# Reshaping a nanobody against a four-helix bundle

The target is a four-helix bundle copper-binding protein from Sphingobacterium, possibly a single domain of it, and the starting design is a nanobody. Every structure and binding effect here is computed, so even the plausible ones are predictions and not measurements.

Target: MDKQEYQHCIAACWQCITACQHCTLASTKEHDIAIKAKCIALNIECAIICTSTAQLLAINSFYAKELIKICAEICSNCAEECFKHHEEYCQSCAKACERCAIACHAILA

Starting nanobody: DVQLQASGGGSVQAGGSLRLSCVASQNIFRGSVMGWYRQVPGSQRERVALILGFVTDYAGSVEGRFTISRDNAKNSIYLQMNNLKPEDSAVYYCRAFRTRDYWGQGTQVTVSS

Predicted starting complex, target first:
């Protein structure tokens, strides 16, 4: 396993956490929050899984690879939903989630 | 019933270029991480390039020489391979992954010195 790819995935997870939490907070300030409900839920879920994944990777846990599979799927789903919203914070979040999903797949393969 | 169909392989001299194509059914293509892998006989399959939306990833050995791209209207991904080297010779497989893992049939790339 390439140590540089491992560290890249950890960094991608933290960048994704940051983007998802920003997107969540910004979405709660919209006048019609109901239109963002699914986006908010997926962002919260994505931040949770990315937090756990990054920490397991940092300690070289043998469980990390199983969690990475789940993380990649959650990040892909979050990205798909966030891209449906035209706001810059949603688009930025979607891209961060895509980078995280790609980084997860790169170390699994 | 082939769900991923790869094409574009062939023989080329070192320094040359090839472009691989992979067409997926719409239900597989949408939302999947798509990519290219390659395998030399007797070795494990190795990642070449991945794409999801606008985000790409490359193995270090091909970075700067290969470019992965996608065409959503044609449910296709492509691999543009430039400055090919004999060590790039392999069977190239396309892959689609989201909940299930789908593989194409492979296409041979042979680079002669």
């Amino acid at each position: 396993m390439d140590k540089q790819e491992y560290q890249h995935c950890i960094a991608a997870c933290w960048q994704c956490i940051t983007a998802c939490q920003h997107c969540t907070l910004a979405s709660t300030k919209e006048h019609d929050i109901a239109i963002k409900a699914k986006c908010i839920a997926l962002n919260i879920e994505c931040a949770i899984i990315c937090t756990s994944t990054a920490q397991l990777l940092a300690i070289n846990s043998f469980y990390a690879k199983e969690l990475i599979k789940i993380c990649a799927e959650i990040c892909s789903n979050c990205a798909e939903e966030c891209f449906k919203h035209h706001e810059e914070y949603c688009q930025s979040c979607a891209k961060a989630c895509e980078r995280c999903a790609i980084a997860c797949h790169a170390i699994l393969a | 019933d082939v769900q991923l169909q790869a094409s574009g392989g062939g023989s080329v001299q070192a320094g040359g270029s090839l472009r691989l194509s992979c067409v997926a059914s719409q239900n597989i293509f949408r939302g999947s991480v798509m990519g290219w892998y390659r395998q030399v006989p007797g070795s494990q399959r190795e990642r070449v390039a991945l794409i999801l939306g606008f985000v790409t990833d490359y193995a270090g050995s091909v970075e700067g020489r290969f470019t992965i791209s996608r065409d959503n209207a044609k449910n296709s991904i492509y691999l543009q391979m430039n400055n090919l080297k004999p060590e790039d010779s392999a069977v190239y497989y396309c892959r689609a992954f989201r909940t299930r893992d789908y593989w194409g049939q492979g296409t041979q790339v042979t680079v002669s010195s």

Residues are numbered sequentially along each chain, without an antibody numbering scheme.

The nanobody's CDR2 loop lies against a target helix, with Leu52, Phe54, Val55 and Asp57 spread over the target's Glu98, Arg99 and Ile102. Farther along, binder residues Val33, Leu50 and Phe97 gather around the target's His105. Framework residue Arg47 forms a salt bridge with target Glu5, and CDR3's Arg98 reaches target Asn77 and Glu80.

Mutations always refer to the nanobody. Each candidate is made from, and compared with, the best design so far, called the parent.

## The CDR3 arginine and the helix face

Problem: Evaluate Arg98Leu: is it predicted to be a better binder, a worse binder, or equivalent?

Solution: A worse binder, in the prediction. The binder's Arg98 hydrogen-bonds to target Asn77 and forms a salt bridge with Glu80. Leucine can do neither, which probably explains why the candidate has no reliable pose.

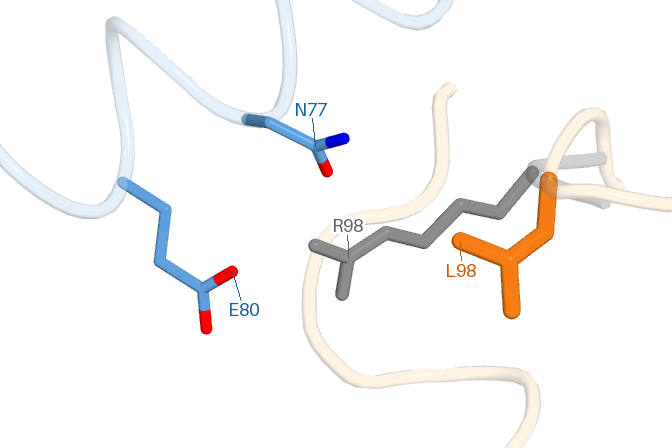
Arg98Leu beside target Asn77 and Glu80, with the old side chain gray, the new one orange and target residues blue. Only one of the repeated predictions is pictured each time, with dashes for its possible hydrogen bonds; some don't hold up in repeat predictions, and the text doesn't count them.

Problem: How does Asp57Ile look for predicted binding?

Solution: Poor; computed binding deteriorates. Asp57 rests against the target's Ile102, so a hydrophobic replacement might seem a natural fit, yet no dependable complex emerges. That contact alone doesn't explain the loss.

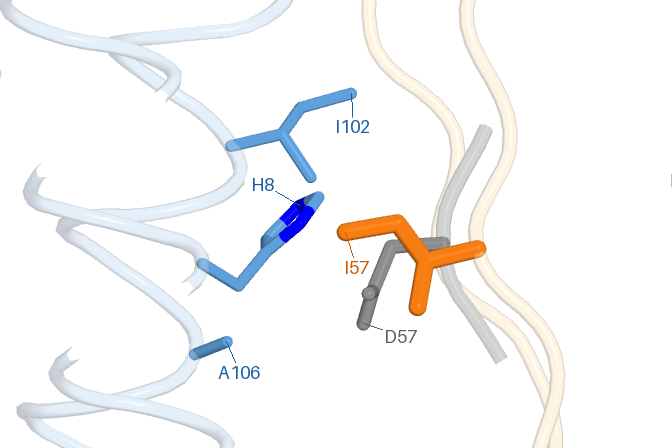
Asp57Ile with target His8, Ile102 and Ala106.

Problem: Is the candidate with Val33Leu and Arg98Lys expected to bind less well than the parent?

Solution: No, about as well, by prediction, and the parent stays. Leu33 keeps valine's contact with target His105 and adds Ile102, which the binder's Leu52 lets go. Lys98 retains the positive charge but only grazes target Glu73, Asn77 and Glu80. Gains and losses may be cancelling.

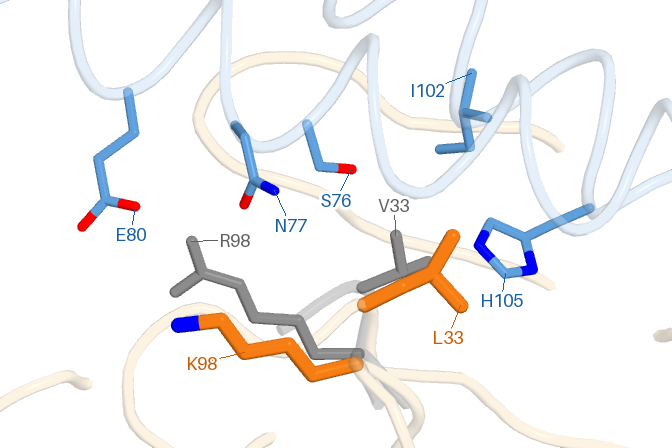
Val33Leu and Arg98Lys with target Ser76, Asn77, Glu80, Ile102 and His105.

Problem: Does Arg98Asn make the modelled binder less effective?

Solution: Yes, it is predicted to be less effective, and its placement becomes uncertain. Asparagine can form hydrogen bonds, but it is short and neutral. Taken with leucine and lysine, this suggests that the patch around target Glu80 prefers a long, positively charged partner.

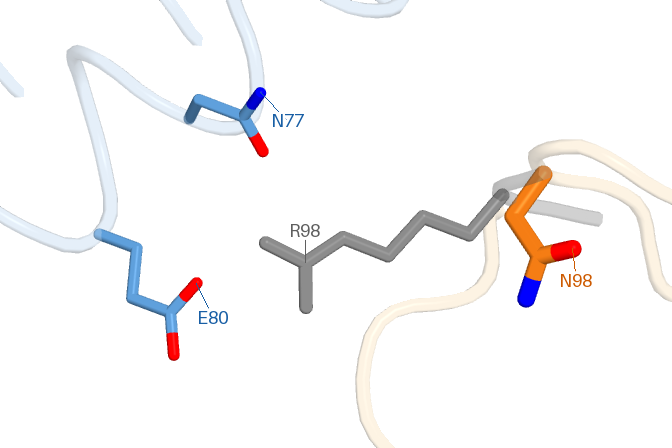
Arg98Asn with target Asn77 and Glu80.

Problem: Evaluate Val55Tyr: better, worse or equivalent in computed binding?

Solution: Worse in computed binding. Val55 nestles against target Glu98, Arg99 and Ile102, while the tyrosine candidate finds no convincing fit. A large ring may need more room than this spot offers.

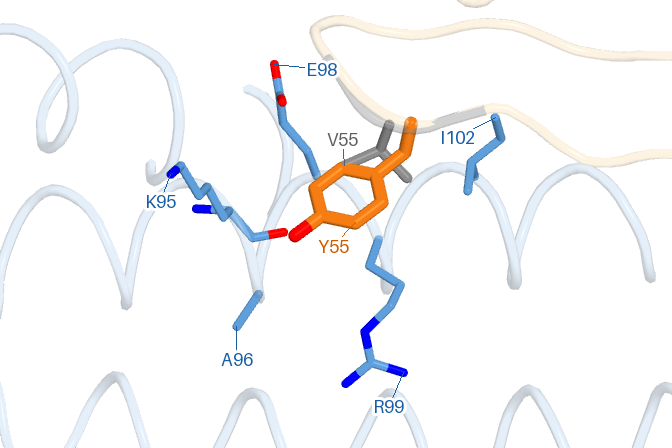
Val55Tyr with target Lys95, Glu98, Arg99 and Ile102.

Problem: How do Val33Asn and Leu50Phe together look for binding in the model?

Solution: Poor; predicted binding falls. Both original side chains lean on the target's His105. One becomes polar and the other bulkier, and the pose is no longer trustworthy. With both changed at once, neither can be singled out.

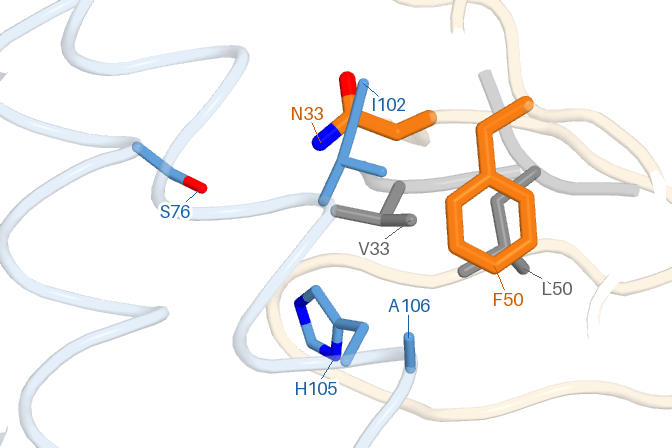
Val33Asn and Leu50Phe with target Ser76, Ile102, His105 and Ala106.

## The CDR2 turn and its neighbors

Problem: Is the candidate with Phe54Tyr and Val55Ala predicted to bind less well than the parent?

Solution: No, it is predicted to bind better and becomes the new parent. Tyr54 keeps the backbone hydrogen bond to target Glu98 and now also lies against Phe83. Ala55, though smaller than valine, still meets target Glu98, Arg99 and Ile102. The aromatic contact, a closer fit, or both could be responsible.

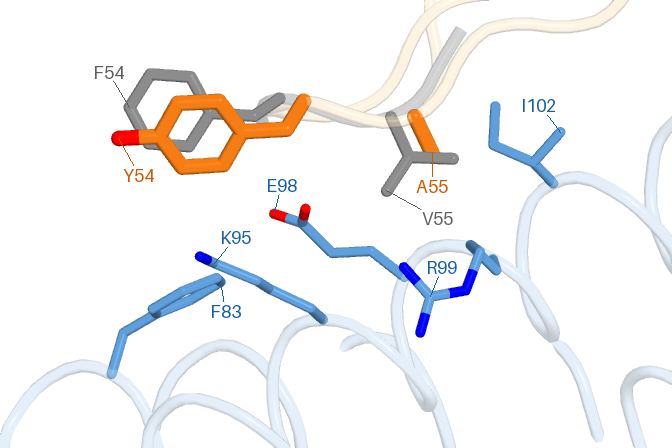
Phe54Tyr and Val55Ala with target Phe83, Lys95, Glu98, Arg99 and Ile102.

Problem: Does Ile51Tyr render the binder less effective in the prediction?

Solution: Yes, far less effective, with no credible modelled pose. Ile51 only brushes target Ile102, too little to explain such a drop. It may instead support CDR2 from within the nanobody, where tyrosine could fit badly.

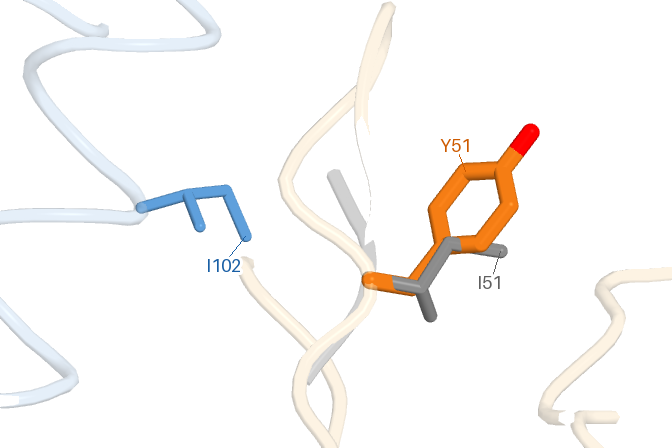
Ile51Tyr overlaid on the parent's pose, near target Ile102.

Problem: Evaluate Ala55Leu: should we expect a better, worse or equivalent binder?

Solution: A much worse binder is predicted. Alanine sits snugly against target Glu98, Arg99 and Ile102, and leucine leaves the complex poorly defined. As with tyrosine here, crowding is the likely cause.

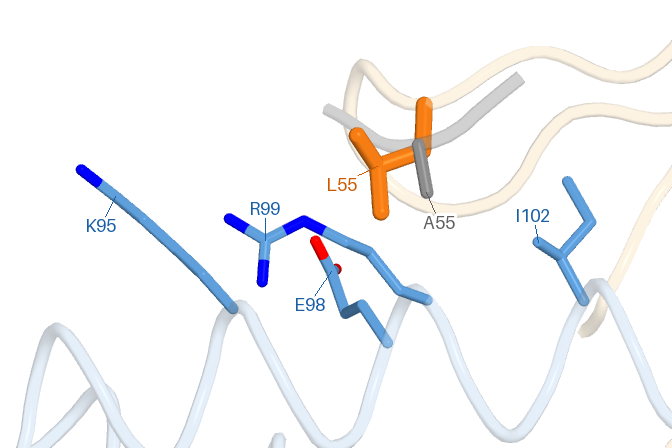
Ala55Leu with target Lys95, Glu98, Arg99 and Ile102.

Problem: How does the pair Leu52Met and Ala55Val look for computed binding?

Solution: Poor; expected binding declines. In the parent, both positions press on target Glu98 and Ile102, but this candidate cannot be placed with confidence. Restoring valine adds bulk at a seemingly tight spot, although the methionine's share is unknown.

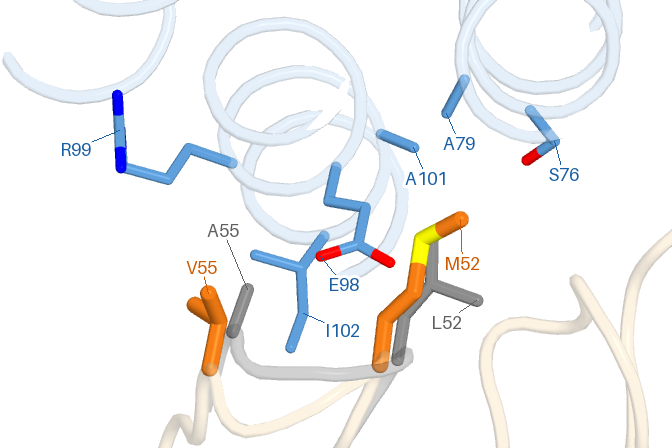
Leu52Met and Ala55Val with target Ser76, Glu98, Arg99, Ala101 and Ile102.

Problem: Is the candidate with Ile51Glu and Ala55Leu modelled as binding less well than the parent?

Solution: Yes, far less well in the model, and without a reliable pose. Glutamate puts a charge in place of a hydrophobic residue that hardly reaches target Ile102. Since Ala55Leu is already very damaging alone, we learn little about that charge.

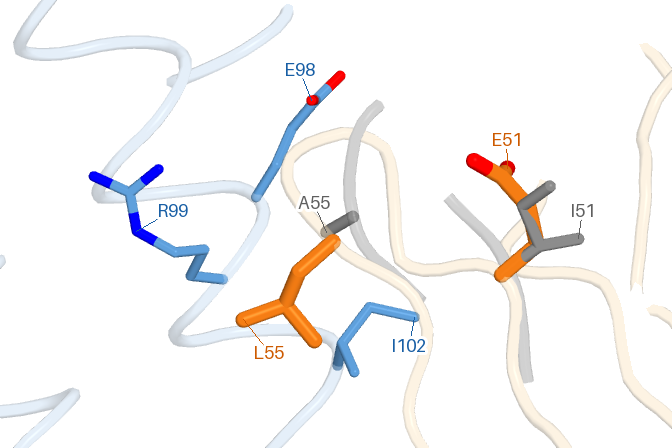
Ile51Glu and Ala55Leu overlaid on the parent's pose, with target Glu98, Arg99 and Ile102.

Problem: Does Tyr54Lys make the binder less effective, as computed?

Solution: No; it is predicted to be about equally effective, and tyrosine is kept. Lysine gives up the contact with target Phe83 and the backbone hydrogen bond to Glu98, which it now only skims. The binder's Ala55 also loses touch with target Ile102. The contacts don't explain this tolerance, though a positive charge near Glu98 might compensate.

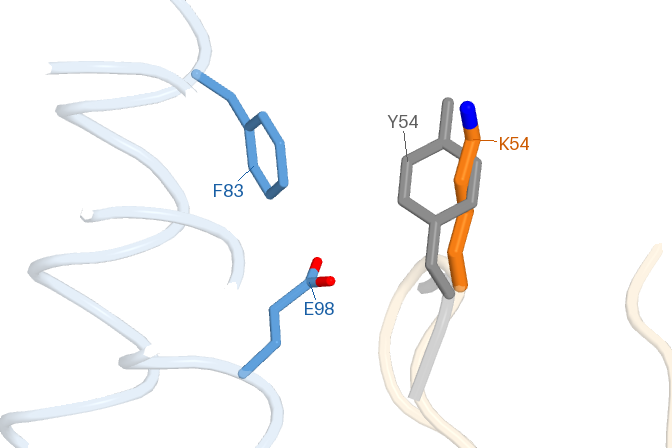
Tyr54Lys with target Phe83 and Glu98.

## The flanks of CDR2 and CDR3

Problem: Evaluate Asp57Pro with Thr99Tyr: better, worse or equivalent in predicted binding?

Solution: Far worse in predicted binding, with no settled pose. Asp57 lies against target Ile102, while the binder's Thr99 makes only glancing contact with target Glu73. Proline could distort the backbone and tyrosine could crowd the edge, but their effects can't be separated.

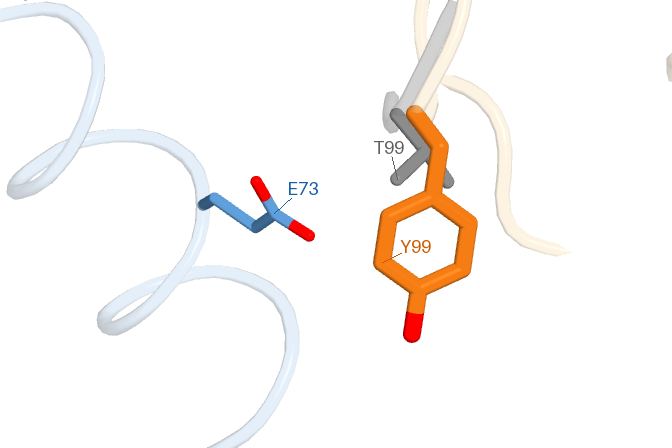
Thr99Tyr overlaid on the parent's pose, near target Glu73.

Problem: How does Leu50Asn look for modelled binding?

Solution: Very poor; predicted binding drops sharply. In this parent, Leu50 covers target His105 and Ala106, whereas the asparagine candidate has no dependable placement. Tucking a polar amide against that surface probably costs water contacts without restoring leucine's packing.

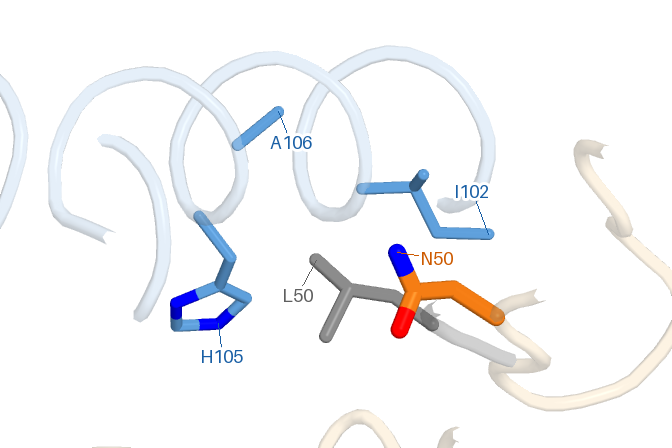
Leu50Asn with target Ile102, His105 and Ala106.

Problem: Is the candidate with Ala55Leu and Asp57Leu expected to bind less well than the parent?

Solution: Yes, the prediction is much weaker binding and an uncertain pose. Both positions border target Ile102, but surrounding it with more hydrocarbon doesn't help. Ala55Leu could account for the loss by itself, and Leu57 evidently doesn't rescue it.

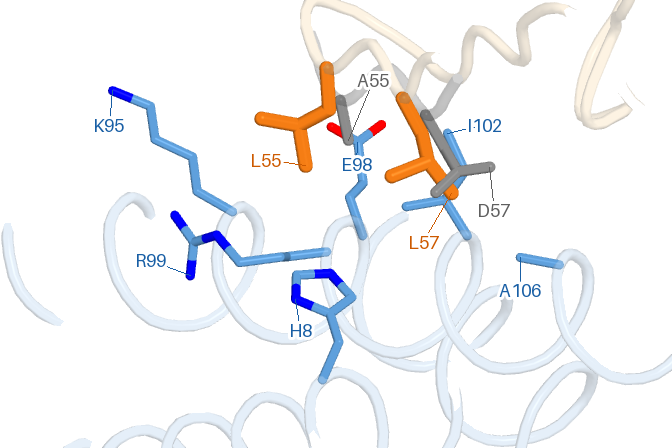
Ala55Leu and Asp57Leu with target His8, Glu98, Arg99, Ile102 and Ala106.

## Along the helix from Glu98 to His105

Problem: Does Gly53Lys render the binder less effective in the model?

Solution: No, it is predicted to be far more effective and takes over as the parent. Glycine scarcely meets target Glu98, whereas Lys53 makes a backbone hydrogen bond to it and rests against Phe83. Lysine's long hydrocarbon stem suits an aromatic neighbor, and its charge may suit the acidic surroundings.

The effects spread. The binder's Ala55 gains a backbone hydrogen bond to target Glu98, and its Arg98 gains a salt bridge with target Glu73. Leu50 trades target Ala106 for Ile102, while Tyr54 leaves target Phe83 and lies against Lys95. The single mutation seems to reseat the whole interface.

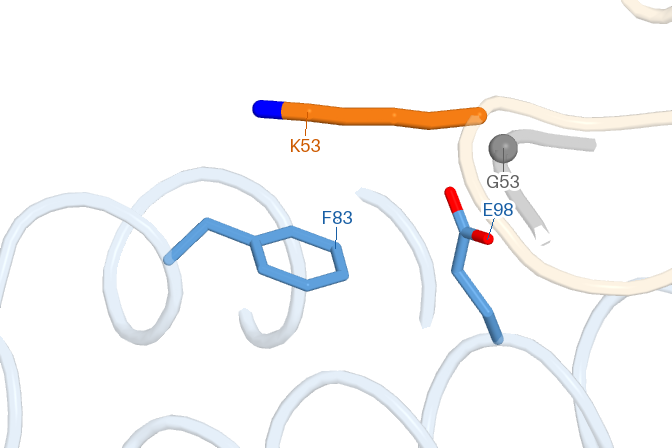
Gly53Lys with target Phe83 and Glu98.

Problem: Evaluate Tyr54Trp with Arg98Leu: a better, worse or equivalent predicted binder?

Solution: A far worse predicted binder, with no convincing pose. Leucine cannot replace arginine's salt bridges with target Glu73 and Glu80 or its hydrogen bond to Asn77, and it hurt the starting design too. Tryptophan enlarges the ring beside target Lys95, but its own effect is unknown.

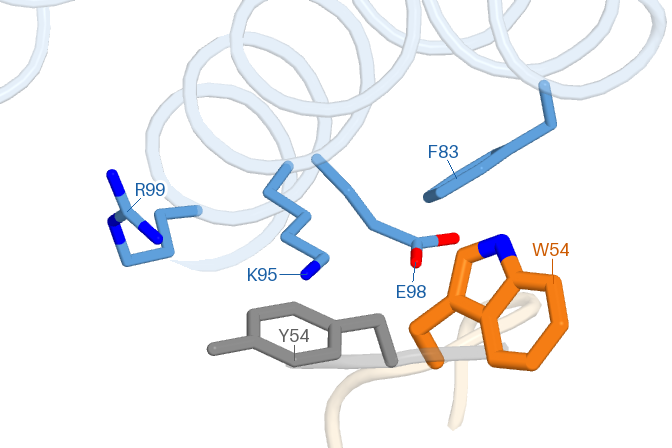
Tyr54Trp with target Phe83, Lys95, Glu98 and Arg99.

Problem: How do Leu50Phe and Leu52Met together look for predicted binding?

Solution: Promising: computed binding improves, and both are kept. Phe50 holds on to target Ile102 and His105 and extends to Ala109, a contact the binder's Tyr37 loses. Met52 keeps target Glu98 and Ile102 and adds Ala101, while the binder's Arg98 picks up target Ser76.

A broad ring and a flexible chain plausibly cover the helix more fully, though neither can claim the credit alone. Each appeared earlier in a losing pair, so those losses may have come from the partner mutations or the different parents.

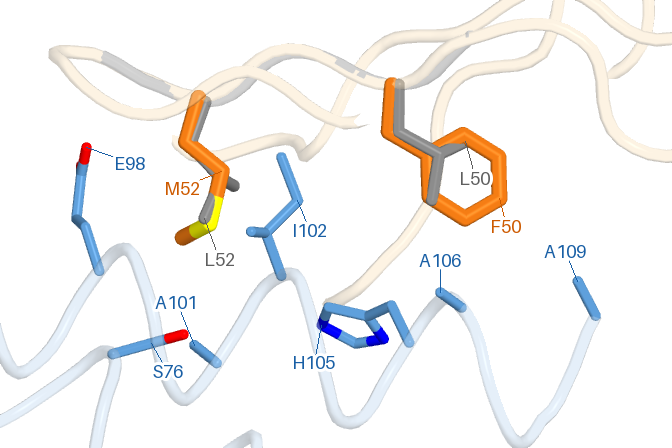
Leu50Phe and Leu52Met with target Glu98, Ala101, Ile102, His105 and Ala109.

## The whole interface

The best design carries Leu50Phe, Leu52Met, Gly53Lys, Phe54Tyr and Val55Ala, all in CDR2. It is predicted to bind far better than the starting nanobody, and its modelled interface is confident.

Final nanobody: DVQLQASGGGSVQAGGSLRLSCVASQNIFRGSVMGWYRQVPGSQRERVAFIMKYATDYAGSVEGRFTISRDNAKNSIYLQMNNLKPEDSAVYYCRAFRTRDYWGQGTQVTVSS

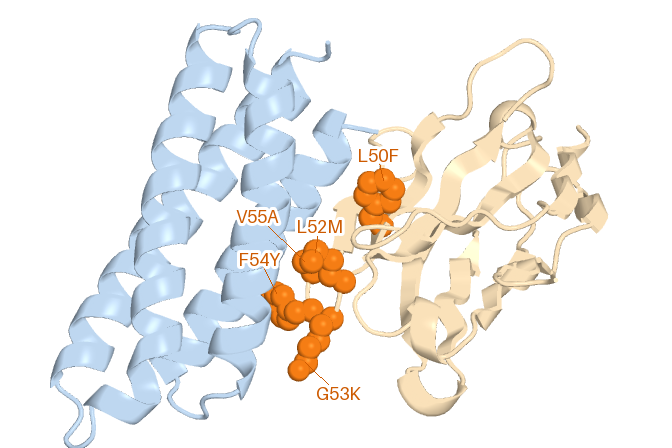
The final complex, with the target pale blue, the binder pale orange and side chains that differ from the start as orange spheres.

## What this target wants

The predictions favor hydrophobic cover over the target's Ala101, Ile102 and His105, supplied by the binder's Phe50, Met52 and Phe97. Around target Glu98, they favor backbone hydrogen bonds from binder positions 53 to 55, with lysine at 53 reaching target Phe83 and a small alanine at 55. Position 54 looks more forgiving, having accepted lysine in place of tyrosine in an earlier parent.

They also favor a long, positive side chain at binder position 98, where arginine engages target Glu73, Asn77 and Glu80. The binder's Arg47 keeps its salt bridge with target Glu5, though no candidate tests its importance.

On the binder, the computed results argue against bulk at 55, a polar residue like asparagine at 50, and loss of the charge at 98. Ile51 and Asp57 are best left alone, since every candidate that changes either is predicted to bind worse.